# How a Nanobody Meets a META Domain: One Patch, Residue by Residue

## The patch on the target

The surface we are looking at belongs to the META domain-containing protein from Aquimarina sp. RZ0, and the binder covering it is a nanobody. Here are the two chains, each numbered sequentially from its first residue.

Target sequence: MKHLFLLFIAIVLFNNCNSTKAANSKNDEGSTQSEPEGTYLVTTLYGADVSELKVTMTFDNKNKTVSGYSGCNTYSCSYEQLEGGSVTFGIPNASKRMCLENTKVEKTFFKALSNSKKNSAKELGYIFKNTDDEPILDTKKIQ

Starting nanobody: QVQLQESGGGLVQAGGSLRLSCAASGNTDSDDFSGWYRQAPGKEREFVAAILGGTIIGYADSVKGRFTISRDNAKNTVYLQMNSLKPEDTAVYYCASDPLKYWGQGTQVTVSS

The two are predicted to dock like this:
């Protein structure tokens, strides 16, 4: 009778996976964020209007990448979005063009990506926030 | 580890001027961002002005033409010159860096009518 107890314990442990519970809870949230797809203009960076700097983000949900114009170079990085709107951006890879005036904009934008931990949908785009819900960058969809 | 200390707040009549200072100490690394934010009683903290290195990033619409942000790299200090002050400018003013990781304790600005 010792062998029956071992099999029963293994089956019970296998049945305690939490993934289905989390999925069901997310289906009812009106604030659950869809993942961004397509091209967005960065309109605000740490509260400052930067629309004229033409910083862009193109999200590719299939490849889990974001790419665009950083204010100086073209860039790409990985990103991942979890249920509930948590996000993580990878370290950007950028072209190496020298920009006399806009190198600091690129540095600030890449810092903003690293500080972005949550997204929220807004009517025309997405807002990215830190863990304290402070706005880090705002976007507007353009394609 | 960065410590930020604001100074220069106080009581001023409408139409007057104040100059706020934000002195940074500690490990002031290559992050050149500095921003001014303010919070009035019962309101959310709002953006006022930001500078990245020597380049002004922008101002809130409510303060454009009246406030000027500047930096003295030799003193590791960022300034906010506030002119033509209005009662609506009454708030606690905070400086921030890295960019929103380090905050000062705030300095009270009160503009009387």
């Amino acid at each position: 009778m010792k062998h029956l107890f071992l099999l029963f314990i293994a089956i019970v442990l296998f049945n305690n996976c939490n993934s289905t519970k989390a999925a069901n809870s997310k289906n009812d949230e009106g604030s659950t964020q869809s993942e961004p797809e397509g091209t967005y203009l960065v309109t605000t960076l740490y509260g400052a209007d930067v629309s004229e700097l033409k910083v862009t983000m193109t999200f590719d949900n299939k490849n889990k990448t974001v790419s665009g114009y950083s204010g100086c170079n073209t860039y790409s990085c990985s990103y991942e979005q979890l249920e509930g709107g948590s996000v993580t951006f990878g370290i950007p890879n950028a072209s190496k063009r020298m920009c006399l005036e806009n190198t600091k904009v690129e540095k600030t934008f890449f810092k903003a990506l690293s500080n972005s931990k949550k997204n929220s949908a807004k009517e025309l785009g997405y807002i990215f926030k830190n863990t304290d819900d402070e706005p880090i960058l705002d976007t507007k969809k353009i394609q | 580890q960065v410590q930020l200390q604001e100074s220069g707040g106080g009581l001023v009549q409408a139409g007057g001027s104040l100059r706020l200072s934000c002195a940074a100490s500690g490990n002031t690394d290559s992050d050149d961002f500095s921003g001014w934010y303010r919070q009035a009683p019962g309101k959310e903290r709002e953006f006022v002005a930001a500078i990245l290195g020597g380049t002004i990033i922008g101002y809130a619409d409510s303060v454009k033409g009246r406030f000027t942000i500047s930096r003295d790299n030799a003193k590791n200090t960022v300034y906010l010159q506030m002119n033509s002050l209005k009662p609506e400018d009454t708030a606690v003013y905070y400086c921030a860096s890295d960019p929103l990781k380090y905050w000062g304790q705030g300095t009270q600005v009160t503009v009387s009518s």

What does the nanobody see? One side of the patch is a helix studded with lysines, K104, K107 and K111, with V105, T108 and N115 among them. Beside it lies a more oily stretch, L45, Y46, G47, A48 and V50, and at the edge sit E134, P135 and I136. So the target offers positive charge and greasy surface side by side.

The starting binder uses both. In CDR1, D32 forms a salt bridge with target K104, and F33 packs against target Y46. In CDR2, L52 lies against K104 and T108, while I57 meets A48. In CDR3, D98 pairs with K111, P99 touches Y46 and K111, and L100 leans on Y46. From the framework, the Y37 side chain hydrogen-bonds to the backbone of Y46, and F47 packs on G47 and A48.

Keep one caution in mind: the structures and the binding outcomes here are all computed from models of the complex, and none has been measured.

## CDR3 over Y46 and K111

Q: We begin in CDR3 with the swap D98F. Does the D98F variant still hold onto the target as well as before?

A: No, it is predicted to hold on less well, so the start remains the running best. D98 is the acid that pairs with target K111. Phenylalanine has no charge, so it cannot keep that salt bridge, which probably accounts for at least part of the loss. The model gives no dependable placement for F98, so its new contacts stay unknown.

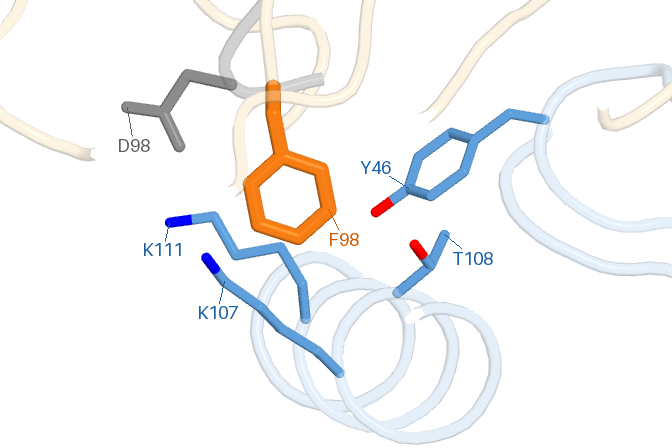
Close-up of D98F laid onto the earlier design's pose, with the old side chain gray, the new one orange, and target residues Y46, K107, T108 and K111 blue. Throughout, dashed lines are the polar contacts of just the one model drawn; the description keeps to bonds found in a majority of the models.

Q: Two residues along is L100, and the next swap is L100R. Is the L100R variant better, worse, or the same as the running best for binding the target?

A: Worse, by prediction, and the start stays in place. L100 is an oily side chain resting on target Y46. Arginine is long and charged, and a likely reason for the drop is that it makes a poorer partner for that aromatic surface. Again the variant's pose is too uncertain to read.

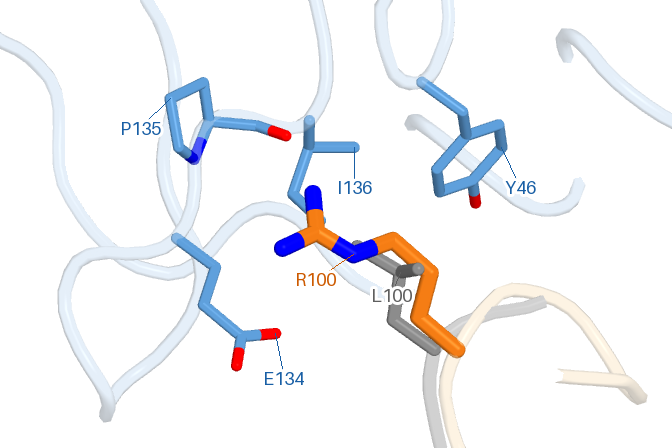
Close-up of L100R laid onto the earlier design's pose, near target residues Y46, E134, P135 and I136.

Q: Now two swaps arrive together, T55G in CDR2 and P99E in CDR3. Could you check whether T55G with P99E gives the target a stronger partner than the running best?

A: Yes, a much stronger partner in the prediction, and the pair becomes the running best. Position 55 has no steady target contact before or after. At position 99, proline packs on Y46 and K111; glutamate keeps that packing, adds a salt bridge with K111, and makes a hydrogen bond from its backbone to N115. An acid facing a lysine is a sensible match. Yet the whole pose shifts too: L52 now packs on A48, I56 on L53 and L100 on E134, while the contacts of S30 with K107 and Y37 with Y46 disappear. The two swaps are never separated, so neither can claim the gain.

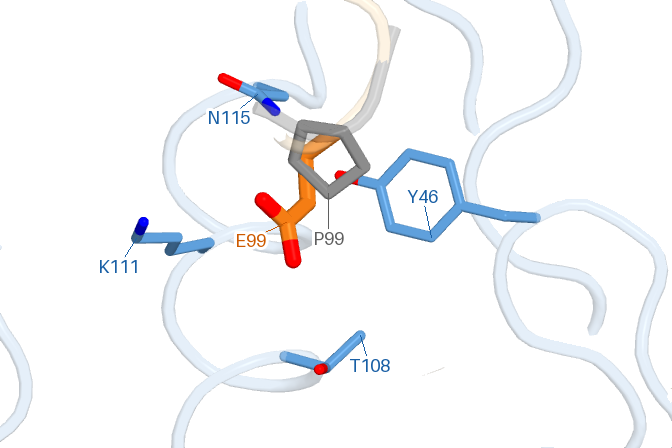
Close-up of P99E, with target residues Y46, T108, K111 and N115.

## CDR2 and CDR1 along the helix

Q: CDR2 passes close to the helix at G53, and the swap is G53F. Which better describes the G53F variant: a stronger binder than the running best, or a weaker one?

A: A weaker one, the model predicts, so the running best is unchanged. The surprise is in the contacts. G53 only grazes target K104, V105 and T108, whereas F53 packs firmly on all three. More touching comes with a worse prediction, and the contacts do not say why. Perhaps the large ring costs something elsewhere.

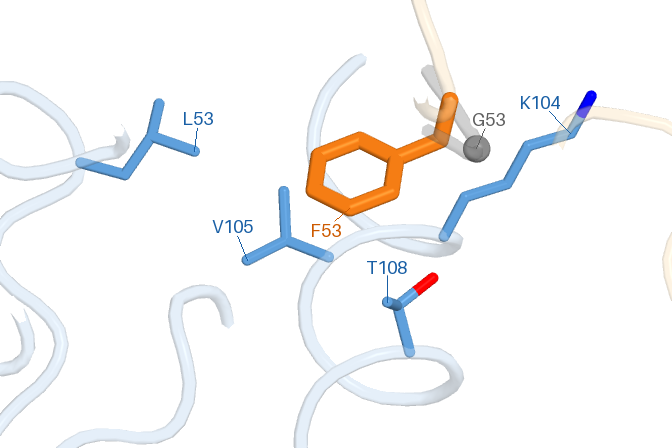
Close-up of G53F, with target residues L53, K104, V105 and T108.

Q: The next step makes two swaps, D31Y in CDR1 and L52Y in CDR2. What is the expected affinity change for this double variant?

A: A large decrease, and the running best stays. L52 packs on target A48, while D31 has no steady contact to lose. It is tempting to blame position 52, since tyrosine is bulkier and more polar than leucine, but this step alone cannot divide the blame. Neither new side chain has a trustworthy position in the model.

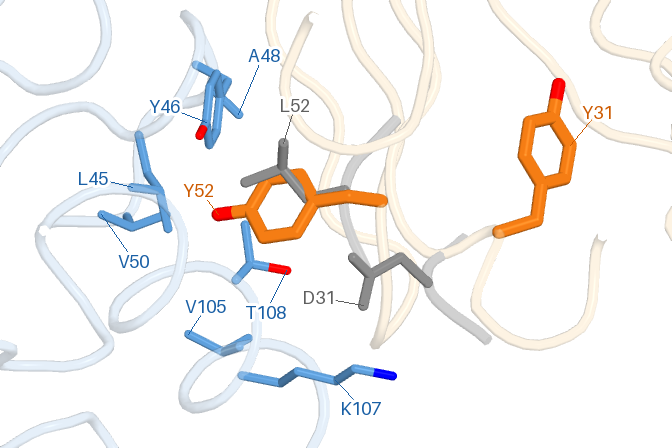
Close-up of L52Y and D31Y, with target residues L45, Y46, A48, V50, V105, K107 and T108.

## The margins of the loops, and position 99

Q: Consider S30W in CDR1 together with Y59G at the end of CDR2. Does this variant still hold onto the target as well as before?

A: Yes, just about as well, according to the prediction, and the running best is kept. Position 30 has no steady target contact with either serine or tryptophan. Y59 has none either, and G59 merely brushes G47. Elsewhere E99 gains packing on T108 while I56 lets go of L53. With so little contact at the swapped positions, a flat result is unsurprising.

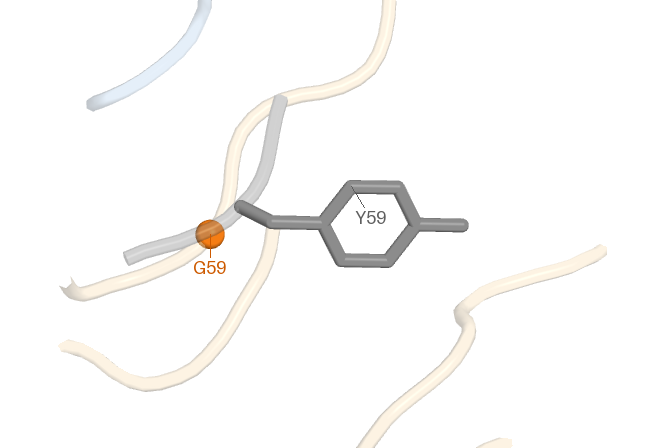
Close-up of Y59G, where no target residue is close enough to be drawn.

Q: Next come S30R and E99Q together. Is this variant better, worse, or the same as the running best for binding the target?

A: About the same in the prediction, so nothing is carried forward. R30 finds no steady contact. Q99 is uncharged, so the salt bridge with K111 goes, but it gains a hydrogen bond to Y46 and packing on N115, and keeps its packing on Y46 and K111 and its backbone bond to N115. The new contacts may make up for the lost charge pair.

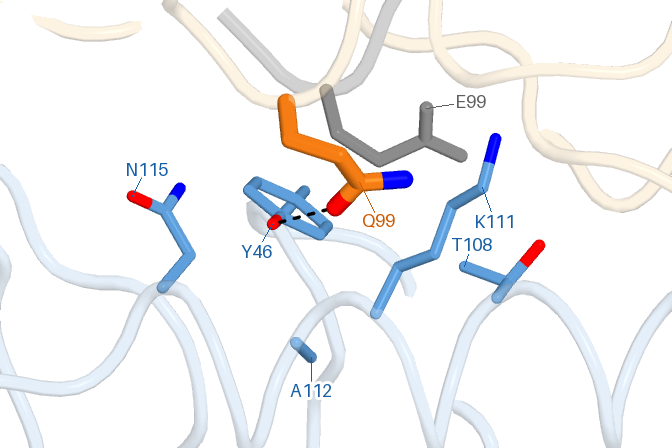
Close-up of E99Q, with target residues Y46, T108, K111, A112 and N115.

## CDR2 against the oily stretch

Q: A50 sits at the start of CDR2, and the swap is A50L. Does A50L give the target a stronger partner than the running best?

A: No, a roughly equivalent one, the model suggests, and the running best stands. A50 hardly reaches Y46, while L50 packs on both Y46 and A48, and Y37 recovers its hydrogen bond to the backbone of Y46. These look like gains, yet the prediction does not reward them, and the contacts leave that unexplained.

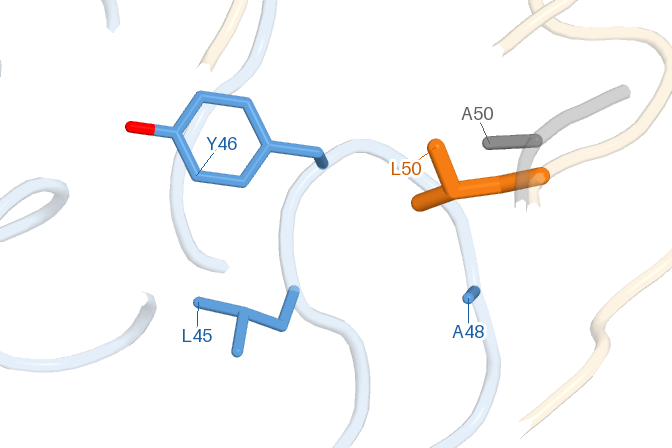
Close-up of A50L, with target residues L45, Y46 and A48.

Q: Back to position 52, with S30K in CDR1 and L52Y in CDR2. Which better describes this variant: a stronger binder than the running best, or a weaker one?

A: A far weaker one, by prediction, and the running best does not move. S30 has no steady contact to give up, but L52 has its packing on A48. Tyrosine's size and polar hydroxyl may suit that spot poorly, though two swaps came together here, and the model cannot place either one reliably.

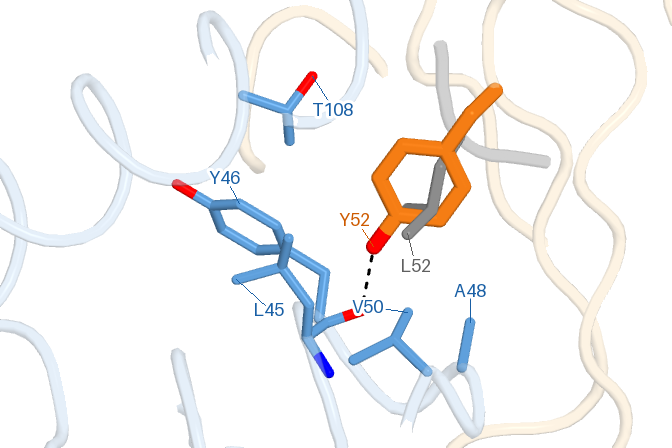
Close-up of L52Y, with target residues L45, Y46, A48, V50 and T108.

Q: What if position 52 changes alone, to something smaller? What is the expected affinity change for the L52T variant?

A: A large decrease, so leucine stays in the running best. Now the effect belongs to one swap. Threonine is smaller and more polar than leucine, so it probably fills the oily contact with A48 less well. Its exact placement remains unclear.

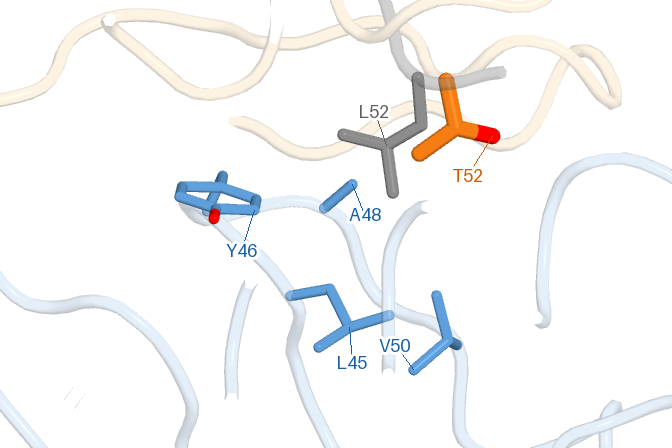
Close-up of L52T, with target residues L45, Y46, A48 and V50.

Q: And a long, charged side chain in the same place? Does the L52R variant still hold onto the target as well as before?

A: No, it is predicted to hold on far less well, and the running best is retained. Arginine brings positive charge to a position where leucine meets A48, with the target's lysines not far off. Losing an oily contact is the simplest reading, and repulsion may add to it, but no reliable pose exists to check.

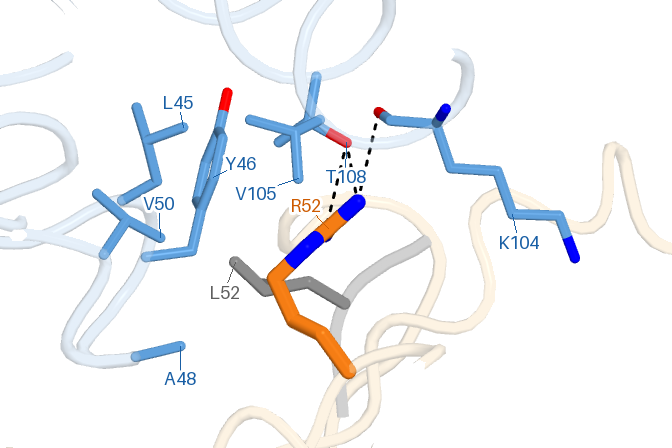
Close-up of L52R, with target residues L45, Y46, A48, V50, K104, V105 and T108.

## Position 99 between Y46 and K111

Q: The swap is E99F in CDR3. Is the E99F variant better, worse, or the same as the running best for binding the target?

A: Better, by prediction, and F99 enters the running best. Look at what it gives up: the salt bridge with K111 and the backbone hydrogen bond to N115. In exchange, the ring packs on Y46, T108 and K111. A broad aromatic side chain probably suits Y46 and its neighbors well enough to outweigh the lost polar contacts.

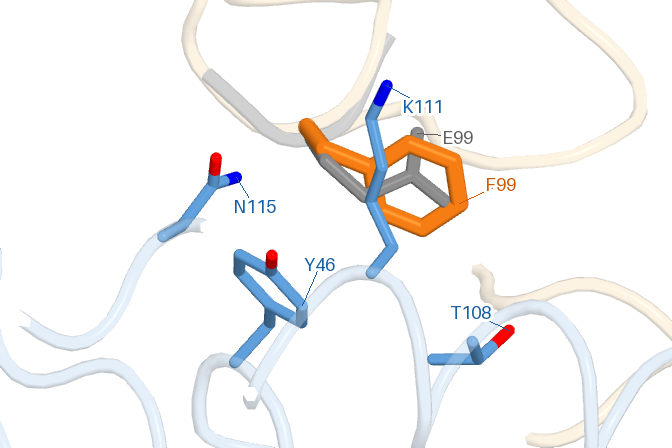
Close-up of E99F, with target residues Y46, T108, K111 and N115.

## CDR1 and CDR2 on the new background

Q: Two swaps again, D31E in CDR1 and L52T in CDR2. Does this pair give the target a stronger partner than the running best?

A: No, a far weaker one in the prediction, and the pair is left behind. In this background D31 forms a salt bridge with K104, and E31, though still an acid, has no steady contact. L52 packs on L45 and A48, while T52 just grazes T108. Both sites lose something, so the blame is shared here, although L52T alone was already predicted to be costly on an earlier background.

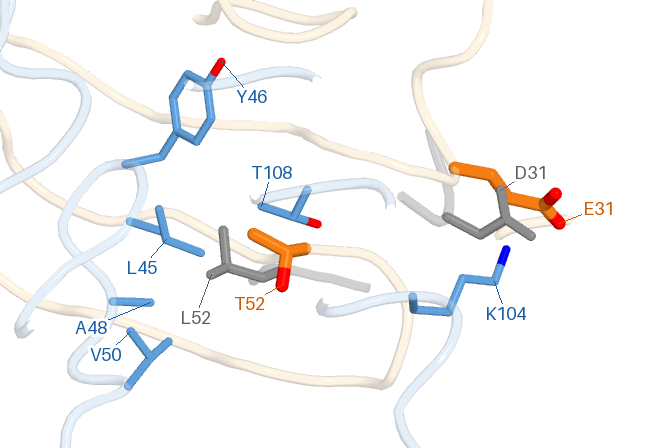
Close-up of L52T and D31E, with target residues L45, Y46, A48, V50, K104 and T108.

Q: Near the end of CDR2 sits G58, and the swap is G58W. Which better describes the G58W variant: a stronger binder than the running best, or a weaker one?

A: A stronger one, the model predicts, so W58 joins the running best. G58 scarcely meets G47 and A48, but W58 packs on L45, A48, V50 and T108. The pose shifts as well: L52 leaves L45 and A48, I56 trades V50 for K104, F47 packs on A48, and Y37 bonds to the backbone of Y46. The large aromatic surface likely covers the oily stretch that L52 had been serving.

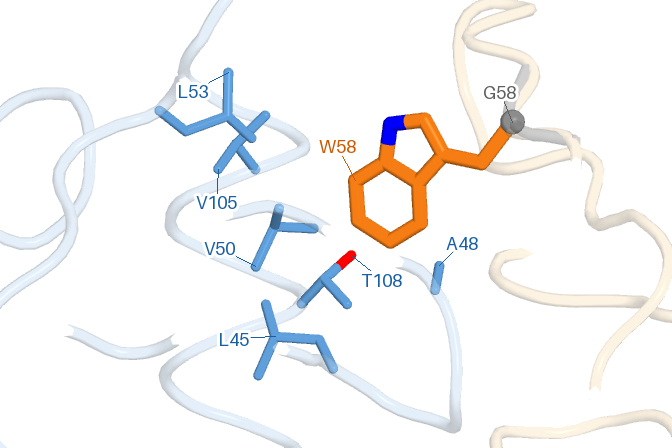
Close-up of G58W, with the old binder laid onto the new pose and target residues L45, A48, V50, L53, V105 and T108.

## The side chains around Y46 and K104

Q: Now F33L in CDR1 and L100T in CDR3 come together. What is the expected affinity change for this variant?

A: A decrease, and the running best holds. Both new side chains still pack on Y46, but leucine lacks phenylalanine's ring and threonine is less oily than leucine, so the contact may be poorer. Further off, D32 loses its salt bridge with K107 and W58 loses L45 and T108, while the backbone of D31 gains a hydrogen bond to K107. The two swaps cannot be told apart.

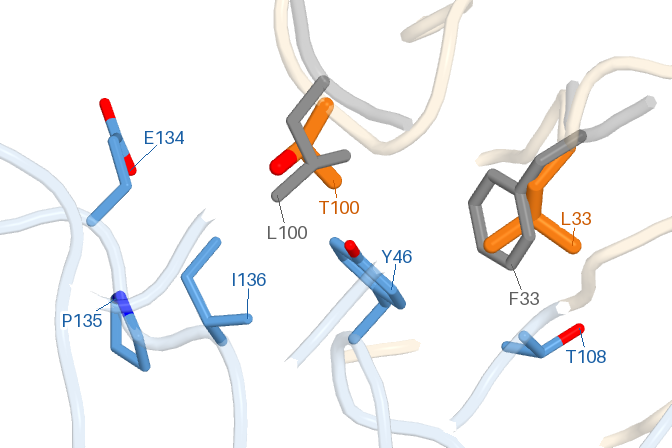
Close-up of L100T and F33L, with target residues Y46, T108, E134, P135 and I136.

Q: I56 in CDR2 rests on a lysine, so would an acid do better there? Does the I56D variant still hold onto the target as well as before?

A: No, it is predicted to hold on less well, and I56 stays. D56 still packs on K104, but no salt bridge appears, even though the charges are opposite. W58 even gains V105. The likeliest cost is the oily surface that isoleucine had supplied.

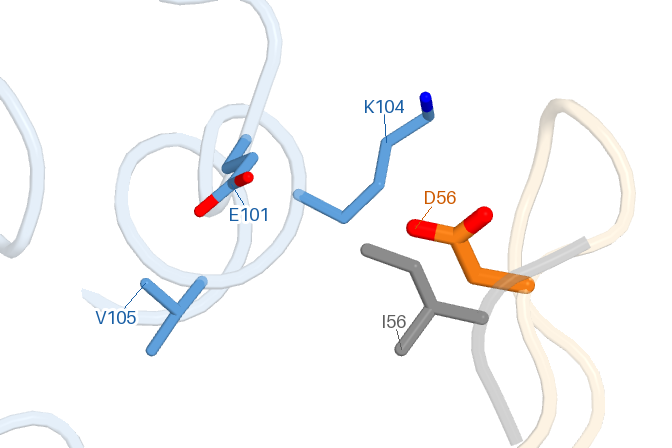
Close-up of I56D, with target residues E101, K104 and V105.

## The whole interface

The overall best is therefore the running best that carries T55G, P99F and G58W relative to the start, and it is predicted to bind far better than the start.

Final nanobody: QVQLQESGGGLVQAGGSLRLSCAASGNTDSDDFSGWYRQAPGKEREFVAAILGGGIIWYADSVKGRFTISRDNAKNTVYLQMNSLKPEDTAVYYCASDFLKYWGQGTQVTVSS

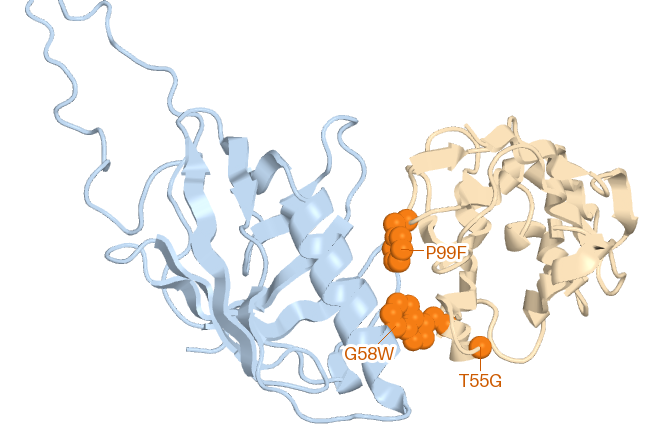
The whole final complex, with the target pale blue, the binder pale orange, and the side chains that differ from the start shown as orange spheres.

So what does this target want from a binder? The predictions favor broad, oily side chains over Y46 and the stretch from L45 to V50. Position 58 is best served by a large aromatic, and position 99 by phenylalanine, which outranks glutamate there; glutamine, tried alongside S30R, does no better than glutamate. F33 and L100 both rest on Y46. Arginine at 100 is disfavored, while the cost of trimming F33 and L100 together remains unassigned.

At position 52 the predictions favor leucine over threonine and arginine, and both tyrosine pairs point the same way. Those tests came before W58 took over much of that surface, so the preference may be weaker now. Keep isoleucine at 56 and glycine at 53, where added contact did not help.

The lysines welcome acids, but only in the right places. D32 pairs with K107 in the final model, and replacing D98 with phenylalanine was costly at the start, yet an acid at 56 does not pay. T55G remains an open question, since it was never tried without P99E. The lesson to carry away is to match oily with oily first, place charge where it truly finds a partner, and never assume that more contact means a better predicted binder.